Fitting an antibody to the loops of a cupin

How can an antibody hold a surface made mostly of loops, where acidic and basic side chains lie among prolines, valines and a methionine? It has to cover the nonpolar groups without leaving buried polar groups unpartnered. The target here is a cupin from Pseudomonadota, and the binder is an antibody Fv with a heavy and a light chain. Every structure and binding effect below is computed, not measured.

Target sequence: MRKSIRSRTFLTGAAALTLLVTTSSPVLADDGAAVEVLRTEELPGIPGKEAVMLTVTYPPGGSSMPHRHDAHVFVYVLEGSVVMQVDGEEPVTLRRGQTFHEKPSDVHRRSANASGTEPAKFLVFIVKDKGAPVSRPAE

Starting antibody: VH: QITLKESGPTLVKPTQTLTLTCTFSGFSLDAEFVFLSWIRQPPGKALEWLASIFSQDYKLYNPSLKSRLTVTKDTSKNQVVLTMTNMDPVDTATYYCARKYGSKSLYWGQGTLVTVSS VL: DIQMTQSPSSLSTSVGDRVTITCRASQDIITSLAWYQQKPGKAPKLLIYDASNLASGVASRFSGSGSGTDFTFTISSLQPEDVATYFCQQLSRSPFTFGQGTKLEIK

Predicted starting complex, target first:
Amino acid sequence: MRKSIRSRTFLTGAAALTLLVTTSSPVLADDGAAVEVLRTEELPGIPGKEAVMLTVTYPPGGSSMPHRHDAHVFVYVLEGSVVMQVDGEEPVTLRRGQTFHEKPSDVHRRSANASGTEPAKFLVFIVKDKGAPVSRPAE
Amino acid sequence: QITLKESGPTLVKPTQTLTLTCTFSGFSLDAEFVFLSWIRQPPGKALEWLASIFSQDYKLYNPSLKSRLTVTKDTSKNQVVLTMTNMDPVDTATYYCARKYGSKSLYWGQGTLVTVSS
Amino acid sequence: DIQMTQSPSSLSTSVGDRVTITCRASQDIITSLAWYQQKPGKAPKLLIYDASNLASGVASRFSGSGSGTDFTFTISSLQPEDVATYFCQQLSRSPFTFGQGTKLEIK
């Protein structure tokens, strides 16, 4: 009968398990937005307000939780396609070059990549109260 | 490789203040749309949401417990701390921290059982 | 506060059977509802988000439906590993309340 050596050859199979340690964690489990702030400016001609420009990137199948901005928000799609819906309105699918607007009173119910296979990216321009957060939970 | 772990005392006496720490890795609380919550579950009973910290430091508290709860963060240590004052035996529960970032991604710590008794 | 009423509180059925659990919200939550599975001594696991969407890595035998106040969770063909407690949570408005749970067992 062969081998306790073969159980150490199975240790070599455990070394193949060690090779799995070198693989990157699956990004599949985390589907949130990658947000990059590009610019923040005070607006001297508009007291108490500031403007923020940022980009949002969704991985394939990515999305944001329902949220609100308490601000005017303008969206311009840079890559891929996104679904945008505010409460009380129908969802819309936006492709590259298309735009969306959120009013200060809007609750953003859906913000999601429309594709399960391709990333999506959009530019966001926000006019908000100085010091207010970019977003907060829907309520 | 997102992880969360709750730590703190497992036994407290009535009237004492509980301090629990959620230590996490693989994400930043300063990112937008990150939602970290404290949730508890008394043995054999329903889960109860206690508090959350959202993105830039926006905090939410369960109104029935708000006078007893404080959530703070320490981004240099990747920690969120829950403080709950005036503990009572009815507060005996497993306490979890959980992080949501996107609609379908939710990570829980393993939980820590806190027993409140004399 | 939005109360979540879950039914039944316990259920015993056979492998291969269809399982249905309901959750009713006391106020309109649109589709802001999640379903969780919890095994003894473990943290909950997200199965369904936004009422009807499968979470990452969740088997296709699990499904959810509904909107407004009435929601249904279904296991199309019960497997032995599905023995657990199942519960819903509304995420429309704080406090983010949970249903009391449904304990699922196999006969």

Residues are numbered sequentially along each chain, not by an antibody scheme. Each variant is made from, and compared with, the best design so far, called the template.

1. Problem: How does heavy Ser105Asp affect recognition of the target? Solution: Predicted recognition suffers greatly. In CDR-H3, heavy Ser105 rests against target Asp30 and hydrogen-bonds to target Asp31 through both backbone and side chain. The variant yields no reliable model of the complex, so its contacts are unknown. Probably a carboxylate is repelled by the two aspartates, and it cannot donate hydrogen bonds as the hydroxyl does. Serine stays.

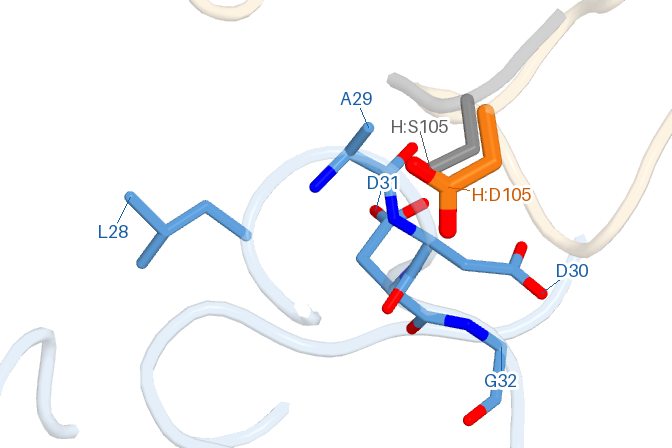
Heavy Ser105Asp is overlaid on the template's pose, with the old side chain gray, the new one orange and target Leu28 through Gly32 blue. These views use one predicted model apiece and draw its polar contacts as dashes; the text counts only contacts that most of the models share.

2. Problem: Would heavy Ser103Leu bind the target any differently from the template? Solution: Yes, it is predicted to bind much more strongly. This CDR-H3 position keeps its backbone hydrogen bonds to target Asp31 and Ser63, but trades a side-chain bond to Ser63 for packing against target Ser63, Ser64 and Met65. Heavy Tyr58 also gains a hydrogen bond to target Glu139. Covering this patch seems worth more than the hydroxyl's bond. The variant becomes the template.

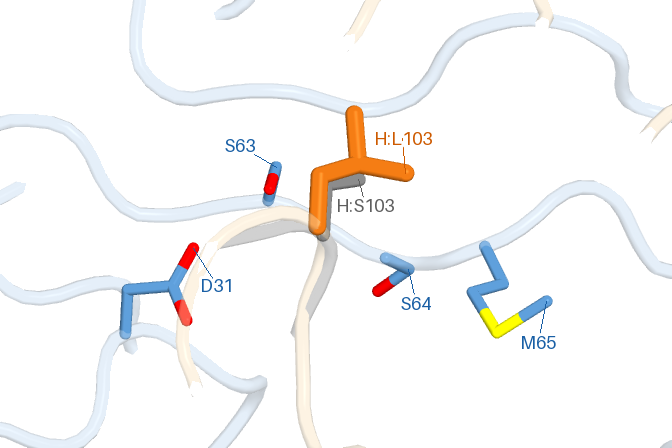
Heavy Ser103Leu is shown with target Asp31, Ser63, Ser64 and Met65.

3. Problem: Is the light Phe96Tyr variant worse at binding than the template? Solution: No, it is predicted to be better. Phenylalanine at this CDR-L3 position makes no lasting contact with the target, whereas tyrosine lies against target Met65. No hydrogen bond to the target appears, so the hydroxyl may help by extending or repositioning the side chain. The mutation is carried forward.

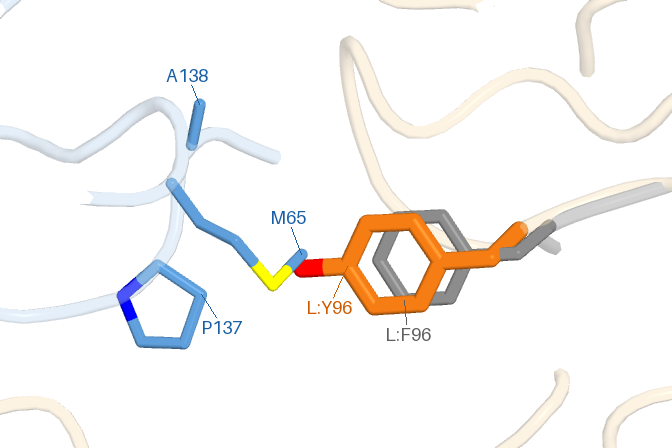
Light Phe96Tyr is shown with target Met65, Pro137 and Ala138.

4. Problem: Would heavy Ala31Asp make a stronger or a weaker candidate for binding? Solution: Stronger, the prediction suggests. Neither residue at this CDR-H1 position touches the target steadily, and heavy Ser105 loses a hydrogen bond to target Asp31. The contacts do not explain the gain. The mutation joins the template.

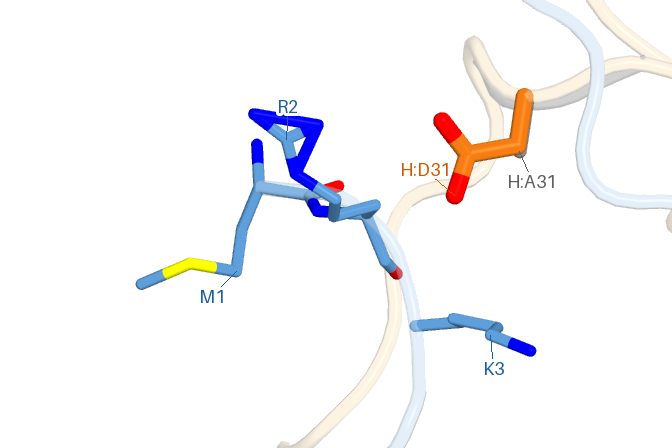
Heavy Ala31Asp is shown with target Met1, Arg2 and Lys3.

5. Problem: Could heavy Leu60Glu weaken the interaction? Solution: Yes, it is expected to weaken it severely. The CDR-H2 leucine contacts target Pro137 and Glu139, while glutamate keeps only the proline. The binder shifts, separating heavy Leu103 from target Ser64, and light Arg93 and Ser94 from target Ala138. Repulsion from target Glu139 is a plausible cause. Leucine is retained.

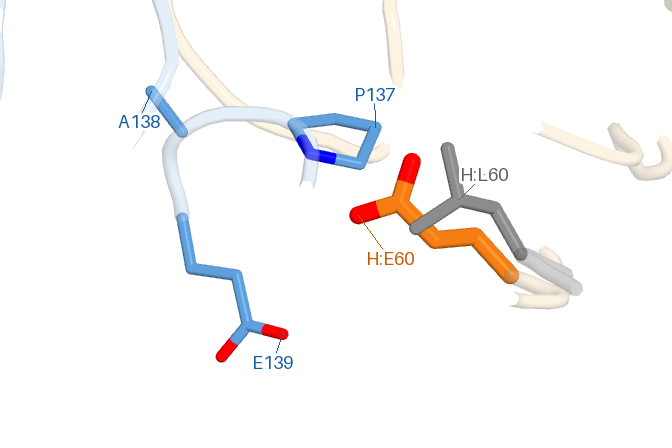
Heavy Leu60Glu is shown with target Pro137, Ala138 and Glu139.

6. Problem: What does heavy Leu60Val do to recognition of the target? Solution: Modelled recognition looks essentially the same. Valine, though shorter, still reaches target Pro137 and Glu139. Taken with the glutamate result, this suggests that nonpolar character matters more here than exact length. The template is unchanged.

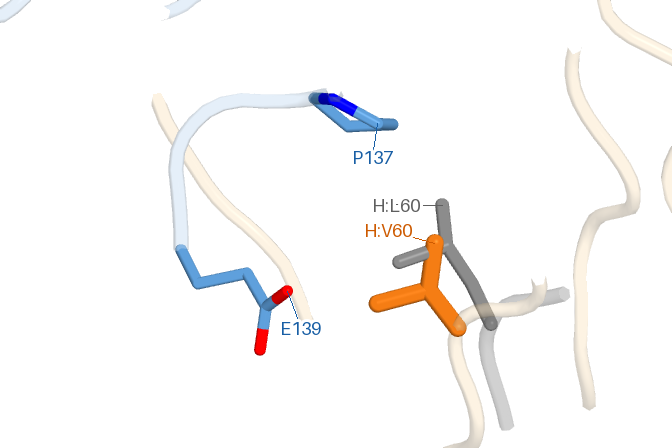
Heavy Leu60Val is shown with target Pro137 and Glu139.

7. Problem: Would heavy Phe35Leu change how the antibody binds? Solution: Yes, it is predicted to bind more weakly. In the template, this CDR-H1 ring spans target Met65 and Pro137, but leucine reaches only Met65. Heavy Phe33 and Tyr101 also lose some packing, and new contacts, such as heavy Gln56 with target Pro133, apparently fail to compensate. The ring's value may lie in bridging two target loops. Phenylalanine stays.

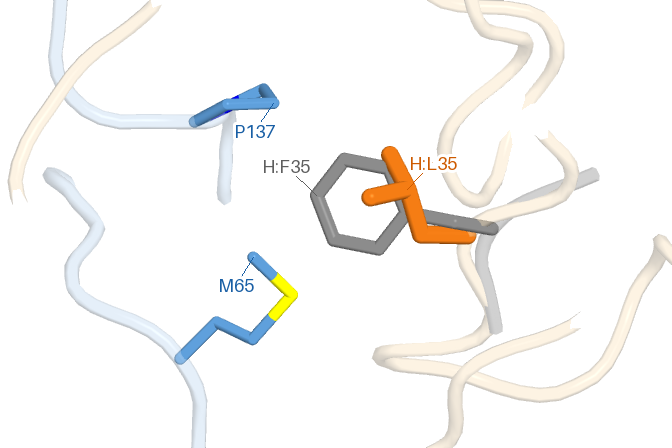
Heavy Phe35Leu is shown with target Met65 and Pro137.

8. Problem: Is light Tyr96Asp a worse binder than the template? Solution: Yes, it is computed to be far worse. Tyrosine leans on target Met65, and with aspartate the antibody cannot be placed on the target with any certainty. A short, charged group is presumably a poor substitute for either aromatic ring near a methionine. Tyrosine is kept.

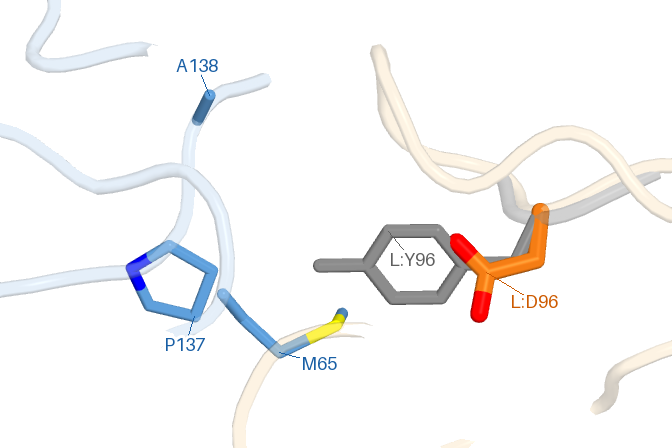
Light Tyr96Asp is overlaid on the template's pose, with target Met65, Pro137 and Ala138.

9. Problem: Would light Arg93Glu be a stronger or a weaker candidate? Solution: Much weaker, by the prediction. The CDR-L3 arginine touches target Ala138 and Glu139 while lying near the like charge of target Arg109. Glutamate keeps that packing and forms a salt bridge with Arg109, so the local contacts do not explain the result. Elsewhere, hydrogen bonds to target Pro60 and Gly61 appear, but heavy Phe33, Tyr101 and Leu103 lose contacts with target His67, Asp30 and Asp31, respectively. Those losses may outweigh the new ion pair. Arginine stays.

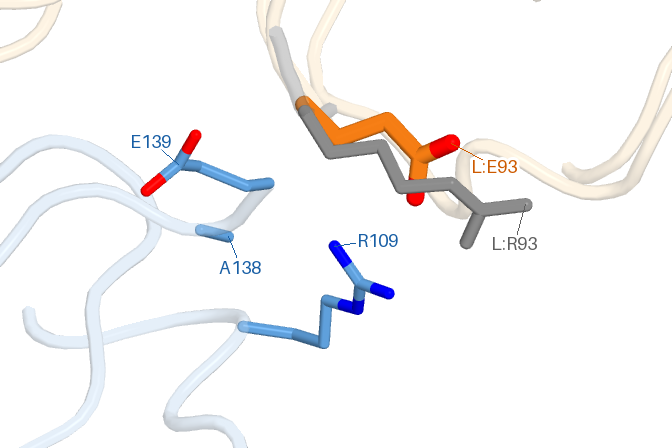
Light Arg93Glu is shown with target Arg109, Ala138 and Glu139.

10. Problem: Could heavy Phe35Trp weaken the interaction? Solution: Yes, a large weakening is predicted. Tryptophan still spans target Met65 and Pro137, and the heavy chain gains contacts with target Pro133 and Arg136. However, light Tyr96 loses target Met65, and light Arg93 and Ser94 lose target Ala138. The larger ring may crowd out CDR-L3. Phenylalanine, which seems to fit better than either the smaller or the larger replacement, remains.

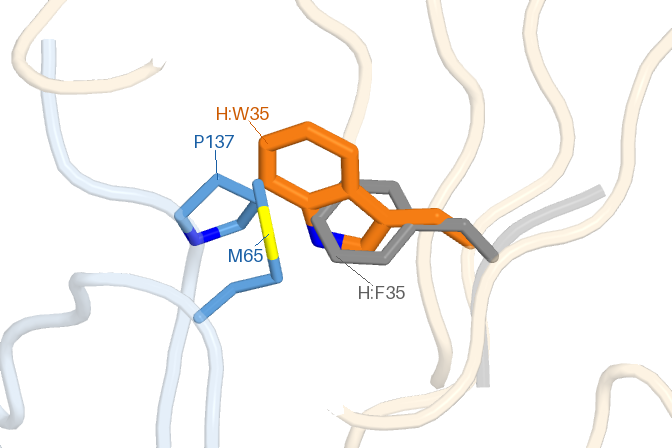
Heavy Phe35Trp is shown with target Met65 and Pro137.

11. Problem: How well is the target recognised after light Ser94Pro? Solution: Predicted recognition is about the same. The CDR-L3 serine shares a backbone hydrogen bond with target Ala138. Proline loses that bond and sits against target Glu139, while light Arg93 parts from both target residues. The new packing, or a stiffer loop, may balance the losses. The template keeps serine.

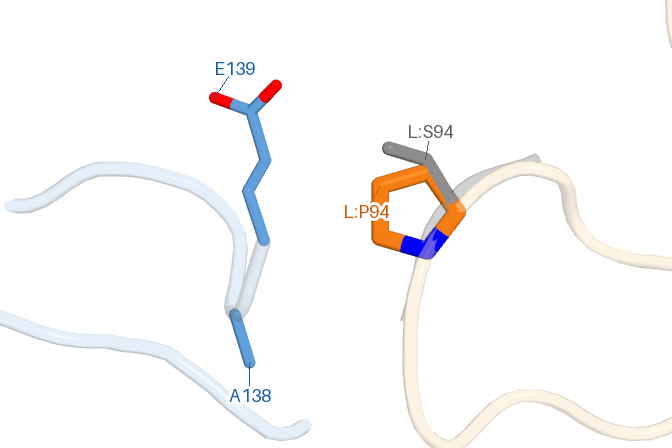
Light Ser94Pro is shown with target Ala138 and Glu139.

12. Problem: Would light Ser92Leu bind any differently from the template? Solution: Yes, modelled binding is weaker. This CDR-L3 serine hydrogen-bonds to target Arg109 through both backbone and hydroxyl. Leucine gives up those bonds and meets target Pro66 instead. Although light Thr31 picks up bonds to target Arg109 and Arg110, the exchange seems not to repay the loss of serine's polar pairing. The mutation is dropped.

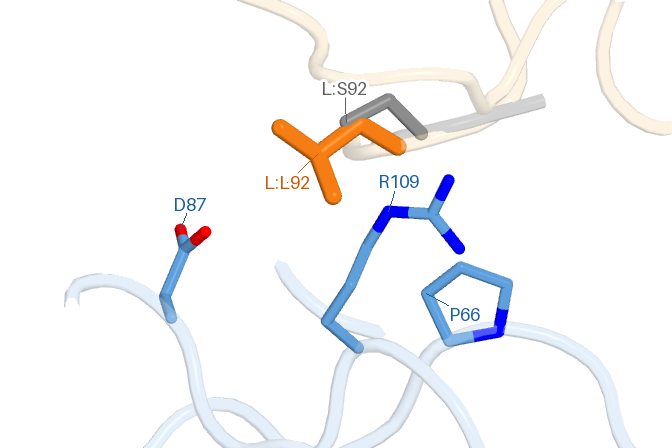
Light Ser92Leu is shown with target Pro66, Asp87 and Arg109.

13. Problem: Is heavy Lys104Arg worse at binding than the template? Solution: Yes, it is predicted to be worse. Both residues at this CDR-H3 position lie against target Asp31, but arginine makes a salt bridge to it and loses lysine's backbone hydrogen bond. Heavy Gln56 also reaches target Pro133. The backbone bond may matter more because it fixes how the two loops align. Lysine stays.

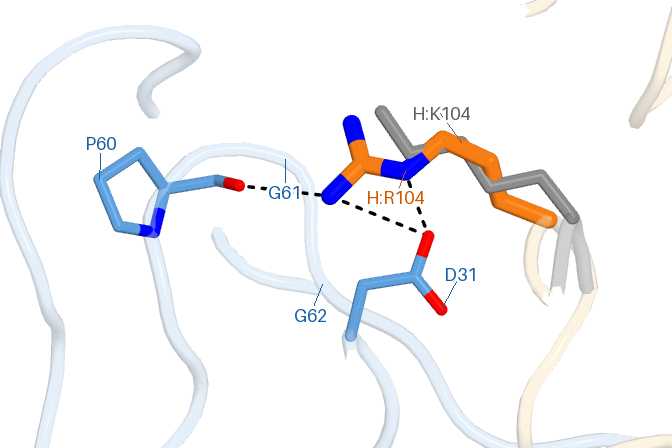
Heavy Lys104Arg is shown with target Asp31, Pro60, Gly61 and Gly62.

14. Problem: Would heavy Ser28Ile give a stronger or a weaker candidate? Solution: Weaker, as modelled. The CDR-H1 serine has no persistent target contact, while isoleucine reaches target Val27. Hydrogen bonds to target Pro60 and Gly61 appear elsewhere, but heavy Phe33 loses target His67 and Ser135, and heavy Tyr101 loses target Asp30. A new contact at the rim may come at the expense of the central fit. Serine is retained.

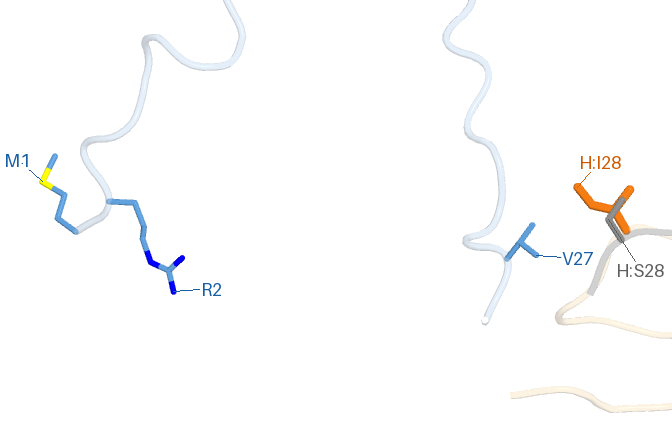
Heavy Ser28Ile is shown with target Met1, Arg2 and Val27.

15. Problem: Could heavy Phe33Thr weaken the interaction? Solution: Yes, it is expected to weaken it greatly. This CDR-H1 ring nestles among target Ala33, Val35, Ser64, His67 and Ser135, whereas threonine only grazes Ala33. The binder moves, heavy Glu32 leaves target Val35, and heavy Ser105 loses its backbone bond to target Asp31. Threonine is probably too small to fill the space where these target segments meet. Phenylalanine stays.

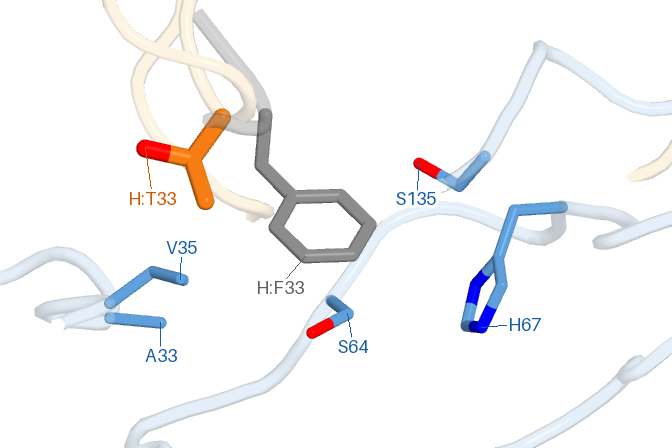
Heavy Phe33Thr is shown with target Ala33, Val35, Ser64, His67 and Ser135.

16. Problem: What effect does light Ser92Asn have on recognition? Solution: Predicted recognition suffers badly. Asparagine only brushes target Arg109, without serine's hydrogen bonds, and light Arg93 and Ser94 lose their hold on target Ala138. Since a polar and a nonpolar replacement both fall short, serine's small size and hydroxyl placement probably matter more than polarity alone. The template stands.

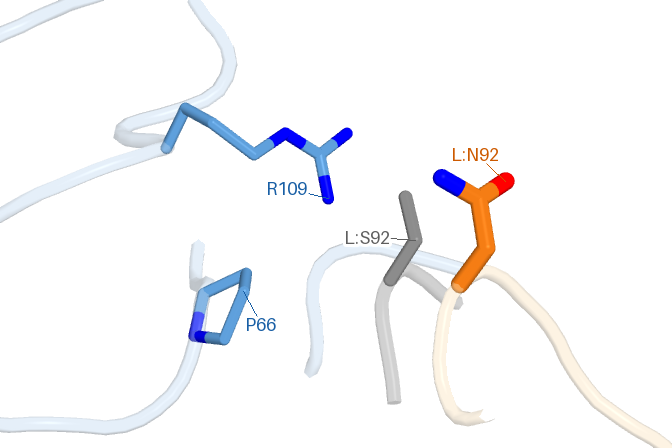
Light Ser92Asn is shown with target Pro66 and Arg109.

The best design is variant 4, which carries heavy Ser103Leu, light Phe96Tyr and heavy Ala31Asp. It is predicted to bind far better than the starting antibody, and its interface is modelled with confidence.

Final antibody: VH: QITLKESGPTLVKPTQTLTLTCTFSGFSLDDEFVFLSWIRQPPGKALEWLASIFSQDYKLYNPSLKSRLTVTKDTSKNQVVLTMTNMDPVDTATYYCARKYGLKSLYWGQGTLVTVSS VL: DIQMTQSPSSLSTSVGDRVTITCRASQDIITSLAWYQQKPGKAPKLLIYDASNLASGVASRFSGSGSGTDFTFTISSLQPEDVATYFCQQLSRSPYTFGQGTKLEIK

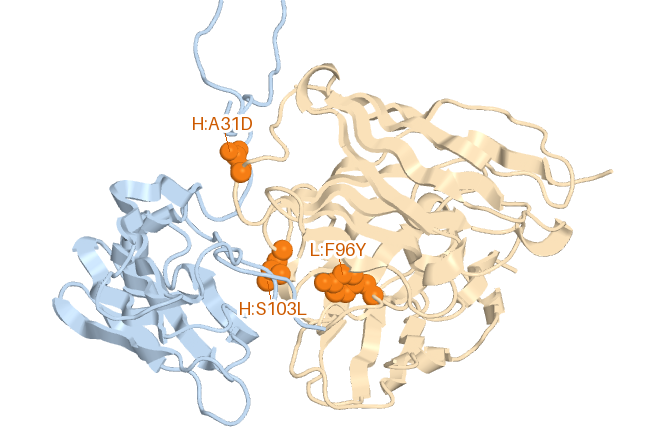
The whole final complex shows the target in pale blue and the binder in pale orange, with side chains that differ from the start as orange spheres.

For this target, the predictions favor a nonpolar centre around target Met65 and Pro137. Heavy Phe35 bridges the two, heavy Leu103 and light Tyr96 cover the methionine, and leucine or valine at heavy position 60 meets the proline. Alongside them, heavy Phe33 supplies a broad aromatic contact across several target segments.

Around that centre, they favor well-placed hydrogen bonds: the backbone of heavy residues 103 to 105 against target Asp31, heavy Ser105 against target Asp30, and light Ser92 against target Arg109. They also prefer lysine at heavy position 104, arginine at light position 93 and, for no evident contact, aspartate at heavy position 31. Light position 94 tolerates proline.

They disfavor acidic side chains at heavy positions 60 and 105 and light positions 93 and 96, a small residue at heavy position 33, a smaller or larger one at heavy position 35, and added bulk at heavy position 28 or light position 92. A new salt bridge or rim contact brings no predicted gain in these variants when established packing or backbone bonds are lost along the way.